Variants of a nanobody against an ABM domain-containing protein

The target was a bacterial ABM domain-containing protein: MYGLIGKMIAAPGKRDDLIAILLEGIAGMPGCLSYIVAADPADADAIWITEVWDNAASHQASLSLPSVRAAIDRARPIIAGFGDSTVTTPVGGHGL

The starting nanobody, numbered sequentially along its chain, was: QVQLVESGGGLVQPGGSLRLSCAASGFDFDHLYVNWVRQPPGKGLEWVSGIKVELDLETYADSVEGRFTIIRDNDKKMVYLQMTSLKTEDTAVYYCARYDNKSSKRKFVHEGQGTQVTVSS

Modelled complex:
């Protein structure tokens, strides 16, 4: 399994809009085992994204999906920064 | 550990162009992200632009949209900020920065001394 943990920063007042855009873009992604979008309780502008994929190739292929590209295009004007992204090797979890 | 060091500032006339460089080390370049931030005279840090290489996603503040472009060079592990149609309000110290997920007091972290951009006639 291939995992990603990252942070994205919304423009002030736009975090809920950015969350909605991301959630619309992630439906029906082949090889995606889990995709969680969470508000950061310590930073009103920040969003955590936790992903688990069957492999890295499935994740890479998802970046070309029309729904993912459309979500990226809609998100672009309301993103105000990128936080760290960490690659993990998931070994299991509840719901996987 | 990731290090980002900016350079390429200078003095330009209004309407001029300048290209800033950000040298990245300690990264897997495929997972590289960079934020460009600036500090105008007597003001705090202001986010200008960002890139997340994995997503092929560049974003810009409204004040620079259409005038500034992020350019990447994967072979040299460099990110550039190409600035055009420069205005006097673009005068600032520019940094390429990380966003420290662990630090709630400083959202953007820069390791370089910054590069001065001065736009004046």
């Amino acid at each position: 399994m291939y995992g990603l943990i990252g942070k994205m920063i919304a423009a002030p007042g736009k975090r809920d809009d950015l969350i909605a855009i991301l959630l619309e873009g992630i439906a029906g992604m082949p090889g995606c085992l889990s995709y969680i979008v969470a508000a950061d309780p310590a930073d009103a502008d920040a969003i955590w994204i936790t992903e688990v994929w069957d492999n890295a190739a499935s994740h890479q292929a998802s970046l070309s999906l029309p729904s993912v590209r459309a979500a990226i295009d809609r998100a672009r004007p309301i993103i105000a920064g990128f936080g760290d992204s960490t690659v993990t090797t998931p070994v299991g979890g509840h719901g996987l | 550990q990731v290090q980002l060091v900016e350079s390429g500032g200078g003095l330009v006339q209004p309407g001029g162009s300048l290209r800033l460089s950000c040298a990245a080390s300690g990264f897997d370049f495929d997972h590289l992200y960079v934020n460009w931030v600036r500090q105008p005279p007597g003001k705090g840090l202001e986010w200008v632009s960002g890139i997340k290489v994995e997503l092929d996603l560049e974003t810009y503040a409204d004040s620079v949209e259409g005038r500034f472009t992020i350019i990447r060079d994967n072979d040299k592990k460099m990110v550039y900020l190409q600035m055009t149609s420069l205005k006097t309000e673009d005068t600032a110290v520019y940094y390429c920065a990380r966003y420290d997920n662990k630090s709630s007091k400083r959202k953007f972290v820069h390791e370089g001394q910054g590069t001065q951009v001065t736009v004046s006639s």

All structures and binding effects described here were computed, and none was measured.

1. Tyrosine in place of the binder's Asn35 was predicted to be a roughly affinity-neutral change. Both residues hydrogen-bonded to the backbone of target Phe82. Elsewhere the binder gained some packing, while its Tyr33 lost hydrogen bonds to target Asp84, and these effects may have cancelled. The starting design remained the template, the best design so far and the basis of the next variant.

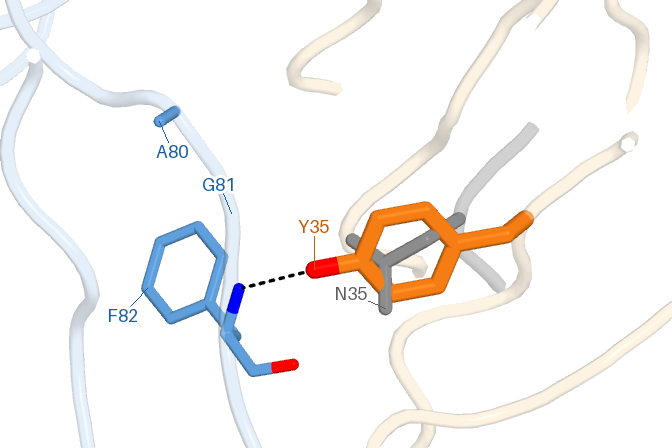
Tyrosine in place of Asn35 near target Ala80, Gly81 and Phe82, with the old side chain gray, the new one orange and the target's residues blue. The close-ups each come from a single predicted structure, whose polar contacts are dashed; the text goes by what most predictions agree on, which may be fewer bonds.

2. Valine in place of Leu55 was predicted to leave the binder less able to bind the target. The leucine's backbone had hydrogen-bonded to target Arg69, whereas valine rested against target Leu63 without that bond. The nonpolar contact apparently did not repay the loss, and leucine stayed.

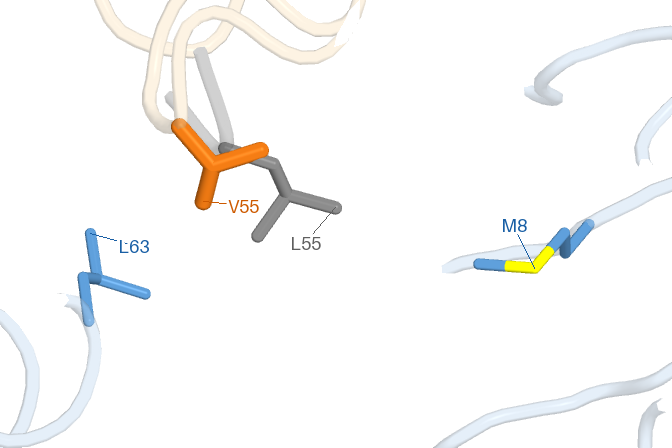
Valine in place of Leu55, with target Met8 and Leu63.

3. With histidine in place of Tyr33, the binder showed a loss in computed affinity relative to the template. The smaller ring still lay against target Phe82, Gly83 and Asp84, but lacked the tyrosine's hydrogen bonds to Asp84. Histidine probably fitted this stretch less completely, and it was not kept.

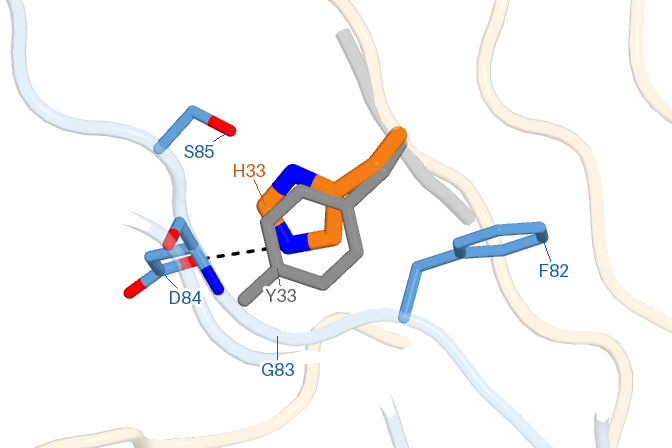
Histidine in place of Tyr33, with target Phe82 through Ser85.

4. The variant with glutamine in place of Thr59 and proline in place of Ser104 engaged the target more strongly than the template did in the prediction. Threonine had packed against target Arg76 and Ile79, while the longer glutamine hydrogen-bonded to the backbone of target Ile79 and Ala80. Proline grazed target Ala42 and Asp43, where serine had made no lasting contact. The binder also shifted on the target, and this comparison could credit neither replacement alone. The variant became the template.

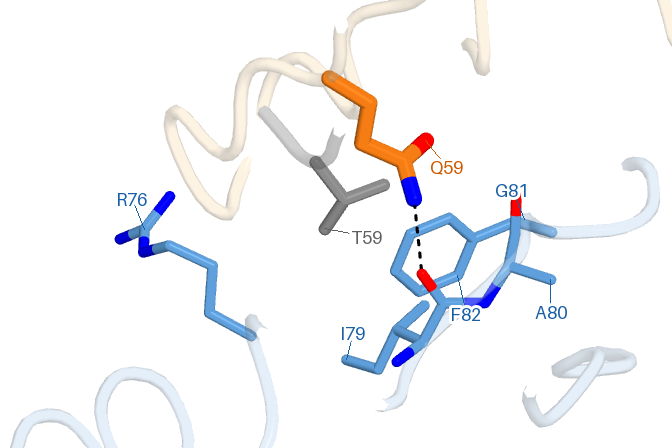
Glutamine in place of Thr59, with target Arg76, Ile79 and Ala80.

5. What isoleucine in place of Tyr33 and aspartate in place of Leu55 did was sharply reduce predicted binding. Tyrosine had covered target Gly81 and Phe82, and leucine had touched target Ile72 and Phe82 while bonding through its backbone to Arg69. The variant could not be placed reliably, so its contacts were unknown. Removing a ring while bringing a charge to a nonpolar patch was a plausible cause. Neither replacement was kept.

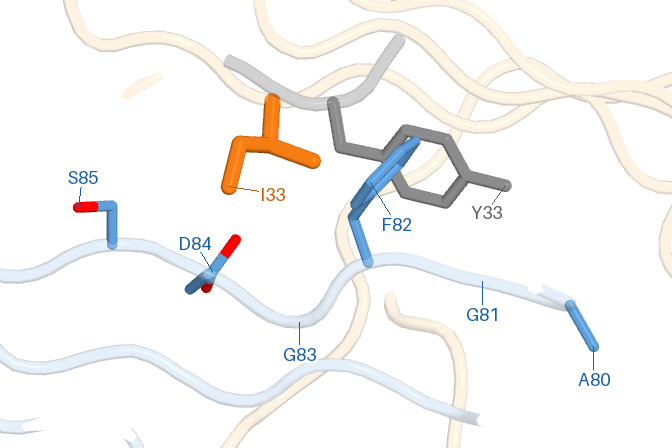
Isoleucine in place of Tyr33, with target Ala80 through Ser85.

6. The variant with valine in place of Tyr33 and lysine in place of Tyr99 was predicted to be a weaker binder. Valine kept the contact with target Phe82 but not Gly81. Lysine kept target Gly83, gave up Phe82 and formed a backbone-to-backbone hydrogen bond with Asp84. Losing two aromatic rings from this surface may have outweighed the new bond, and the template stood.

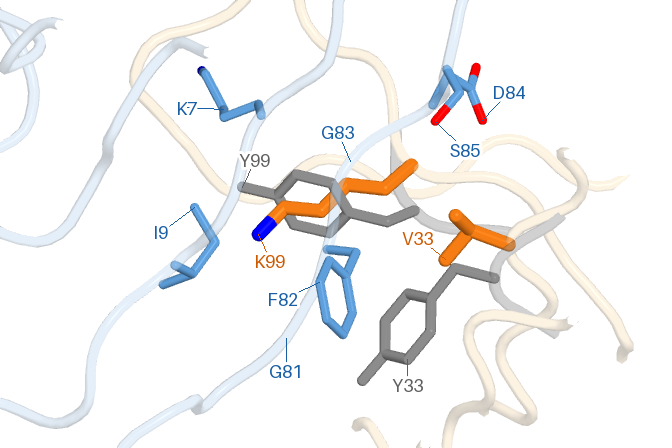
Lysine in place of Tyr99 and valine in place of Tyr33, with target Lys7, Ile9 and Gly81 through Ser85.

7. Valine in place of Gln59, together with asparagine in place of Pro104, was computed to be an affinity-reducing change. Valine packed against target Arg76, Ile79 and Phe82, but its hydrocarbon side chain could not reproduce the glutamine's hydrogen bonds. Asparagine only brushed target Ala42. The lost bonds were a likely cause, though the two replacements were not separated. Both were dropped.

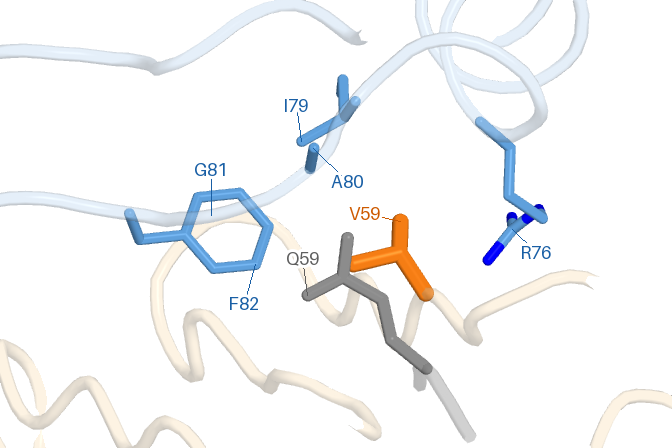
Valine in place of Gln59, with target Arg76, Ile79 and Phe82.

8. Proline in place of Lys105 was predicted to leave the binder better able to bind the target. Neither residue had a persistent partner on the target, so direct contacts did not explain the gain. Proline restricts the backbone and may have steadied its loop. Among changes elsewhere, binder His31 gained packing with target Ser85 and Val87, and binder Gln59 lost its bond to target Ala80. This variant became the template.

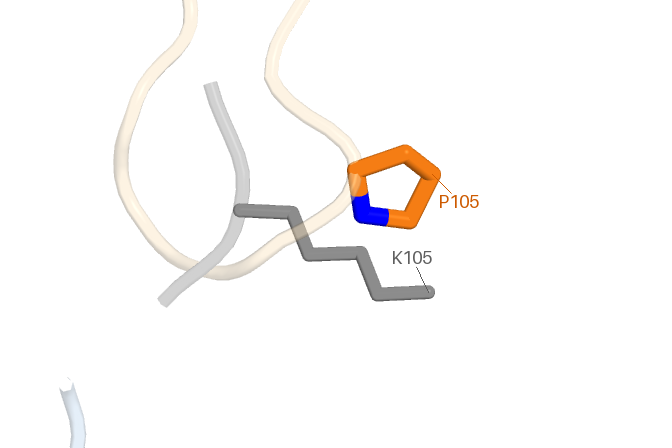
Proline in place of Lys105, with no target residue near enough to be drawn.

9. With threonine in place of Gln59, the binder showed a loss in modelled affinity. Glutamine had hydrogen-bonded to the backbone of target Ile79, whereas threonine now held no stable contact. This return to the starting residue isolated position 59 and suggested that the reach of glutamine's amide mattered. Glutamine was retained.

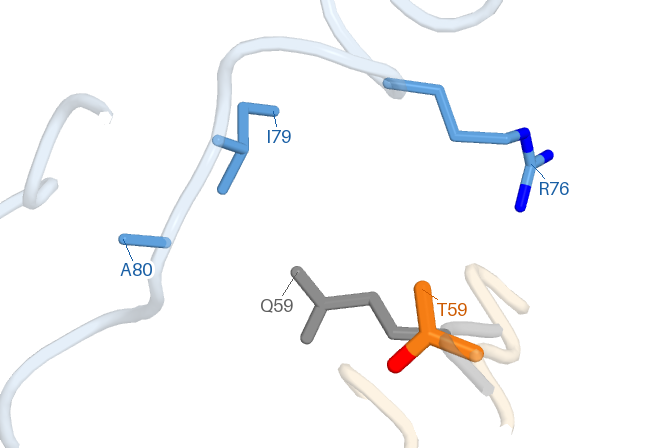
Threonine in place of Gln59, with target Arg76, Ile79 and Ala80.

10. The variant with threonine in place of His31 was modelled as engaging the target about as strongly as the template did. Histidine had hydrogen-bonded to target Tyr2 and packed against Ser85 and Val87. Threonine engaged only target Ser85, through packing and a bond between the two backbones. One set of contacts seemed to substitute for the other, and the template kept histidine.

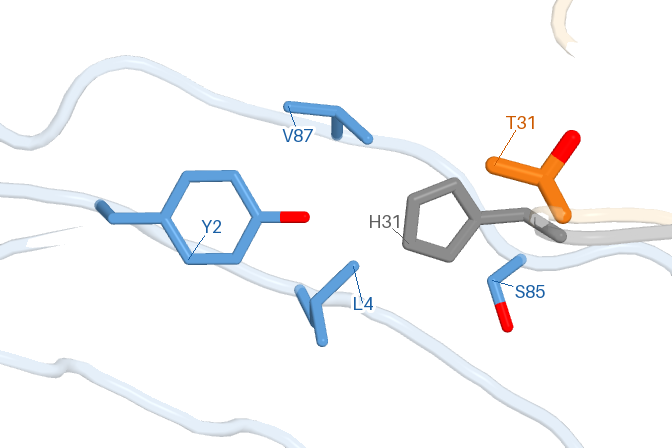
Threonine in place of His31, with target Tyr2, Ser85 and Val87.

11. The effect of glutamine in place of Leu57 and aspartate in place of Gln59 was to reduce predicted binding greatly. Leucine had nestled against target Ile72, Arg76 and Phe82, and binder Gln59 had bonded to the backbone of target Ile79. No dependable arrangement of the complex emerged. Possibly a polar amide suited the leucine's patch poorly, while charged aspartate could not donate a hydrogen bond as glutamine can. The template was unchanged.

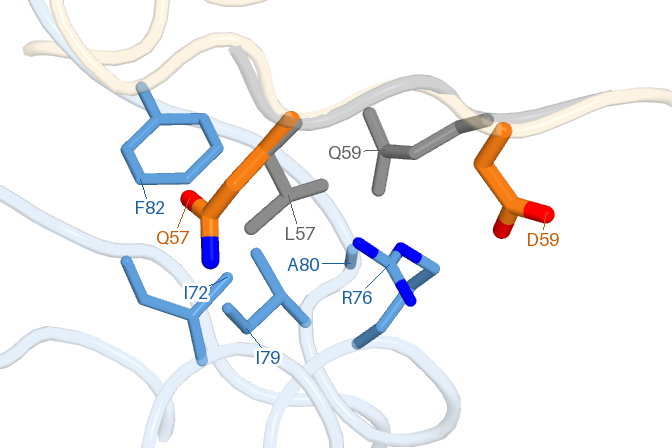
Aspartate in place of Gln59 and glutamine in place of Leu57, laid onto the earlier design's pose, with target Ile72, Arg76, Ile79 and Phe82.

12. The variant with aspartate in place of Asn101 was predicted to be a stronger binder. Aspartate preserved the backbone hydrogen bond to target Lys7 and the packing against Ile9. It lost a bond to the backbone of target Phe82, but added a salt bridge with Lys7 and contact with Gly83. Because the two side chains are nearly the same size, the negative charge beside the lysine was the likely benefit. This variant became the template.

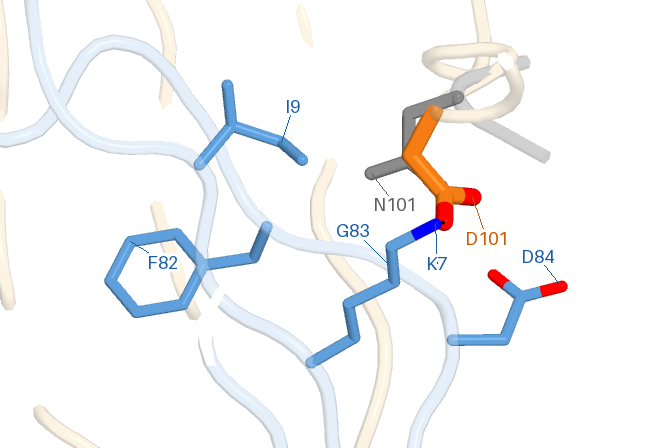
Aspartate in place of Asn101, with target Lys7, Ile9, Phe82 and Gly83.

13. Phenylalanine in place of Tyr99 was computed to be an essentially affinity-neutral change. Both rings lay against target Ile9 and Gly81, which suggested that the hydroxyl contributed little in this template. Tyrosine stayed.

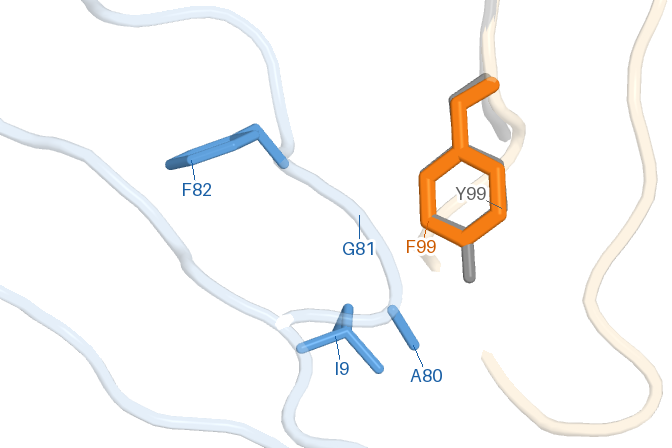
Phenylalanine in place of Tyr99, with target Ile9 and Gly81.

14. Asparagine in place of Tyr33 and glycine in place of Arg106 were predicted to leave the binder far less able to bind. Asparagine exchanged the ring's packing against target Gly81 and Phe82 for hydrogen bonds to Ser85 and the backbone of Gly83. Arginine had touched target Ile9 and formed salt bridges with Asp43 and Asp45, whereas glycine scarcely reached Asp43. The binder also settled in a different position. Either loss could have been costly, and neither replacement was carried forward.

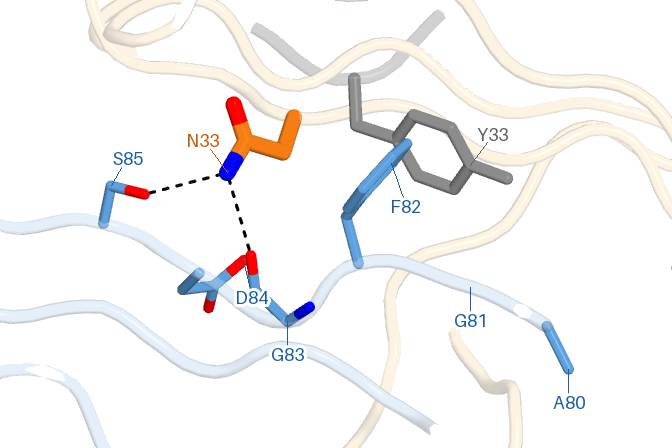
Asparagine in place of Tyr33, with target Ala80 through Ser85.

15. With tyrosine in place of Ser103, the binder showed approximate parity with the template in predicted affinity. Serine had only skimmed target Asp43, and tyrosine found no consistent contact. The position appeared to be peripheral, and serine was kept.

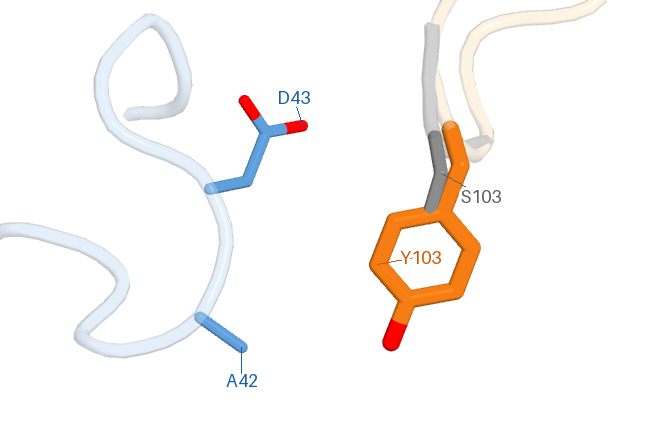
Tyrosine in place of Ser103, with target Ala42 and Asp43.

16. The variant with threonine in place of Tyr33 was computed to engage the target far less strongly than the template did. Threonine touched target Phe82 but no longer Gly81, and binder Asp101 lost contact with target Ile9. New contacts from binder Leu57 and Gln59 evidently did not compensate. This single replacement suggested that a short, branched side chain could not cover the surface around a glycine as a broad ring did. Tyrosine was retained.

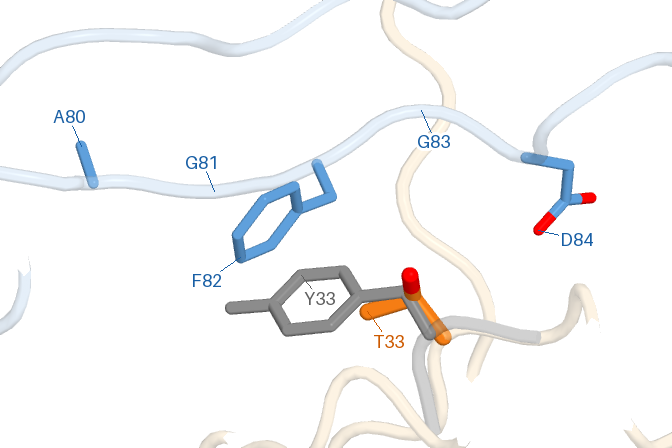
Threonine in place of Tyr33, with target Ala80 through Asp84.

The best design overall was variant 12, which was predicted to bind far better than the start and had a confidently modelled interface. It carried glutamine in place of Thr59, aspartate in place of Asn101, and prolines in place of Ser104 and Lys105.

Its sequence was: QVQLVESGGGLVQPGGSLRLSCAASGFDFDHLYVNWVRQPPGKGLEWVSGIKVELDLEQYADSVEGRFTIIRDNDKKMVYLQMTSLKTEDTAVYYCARYDDKSPPRKFVHEGQGTQVTVSS

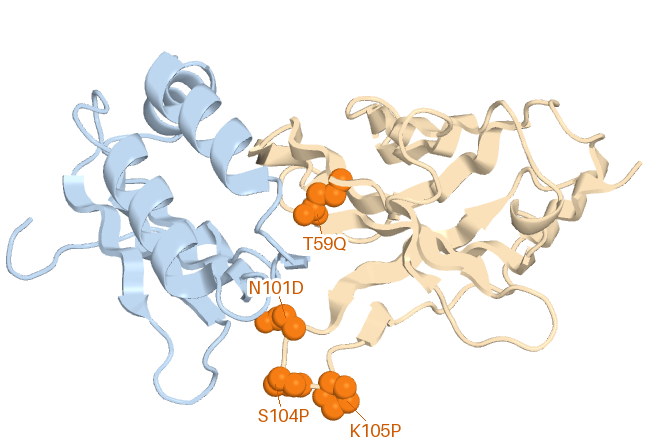
The whole final complex, with the target pale blue, the binder pale orange and the side chains that differ from the start as orange spheres.

The predictions favored aromatic rings over the target's strand at Gly81 and Phe82. Binder position 33 did best with tyrosine, as every variant that replaced it fared worse, while position 99 accepted tyrosine or phenylalanine. Leucines at binder positions 55 and 57 suited the nonpolar surface around target Phe82 and Ile72, and position 59 favored glutamine, long enough to donate a hydrogen bond to the backbone of target Ile79.

Around this core, the favored design matched charges, pairing binder Asp101 with target Lys7, binder Arg106 with target Asp43 and Asp45, and binder Arg98 with target Asp84, although only position 101 was tested alone. Proline was favored at binder position 105, perhaps for loop shape, while the contribution of Pro104 was never isolated. Binder positions 31, 35 and 103 each tolerated the one alternative tried. The predictions argued against smaller side chains at 33, valine at 55 and threonine at 59. On the less direct evidence of paired replacements, they also argued against polar or charged residues at 55 and 57, valine or aspartate at 59, and removing the arginine at 106.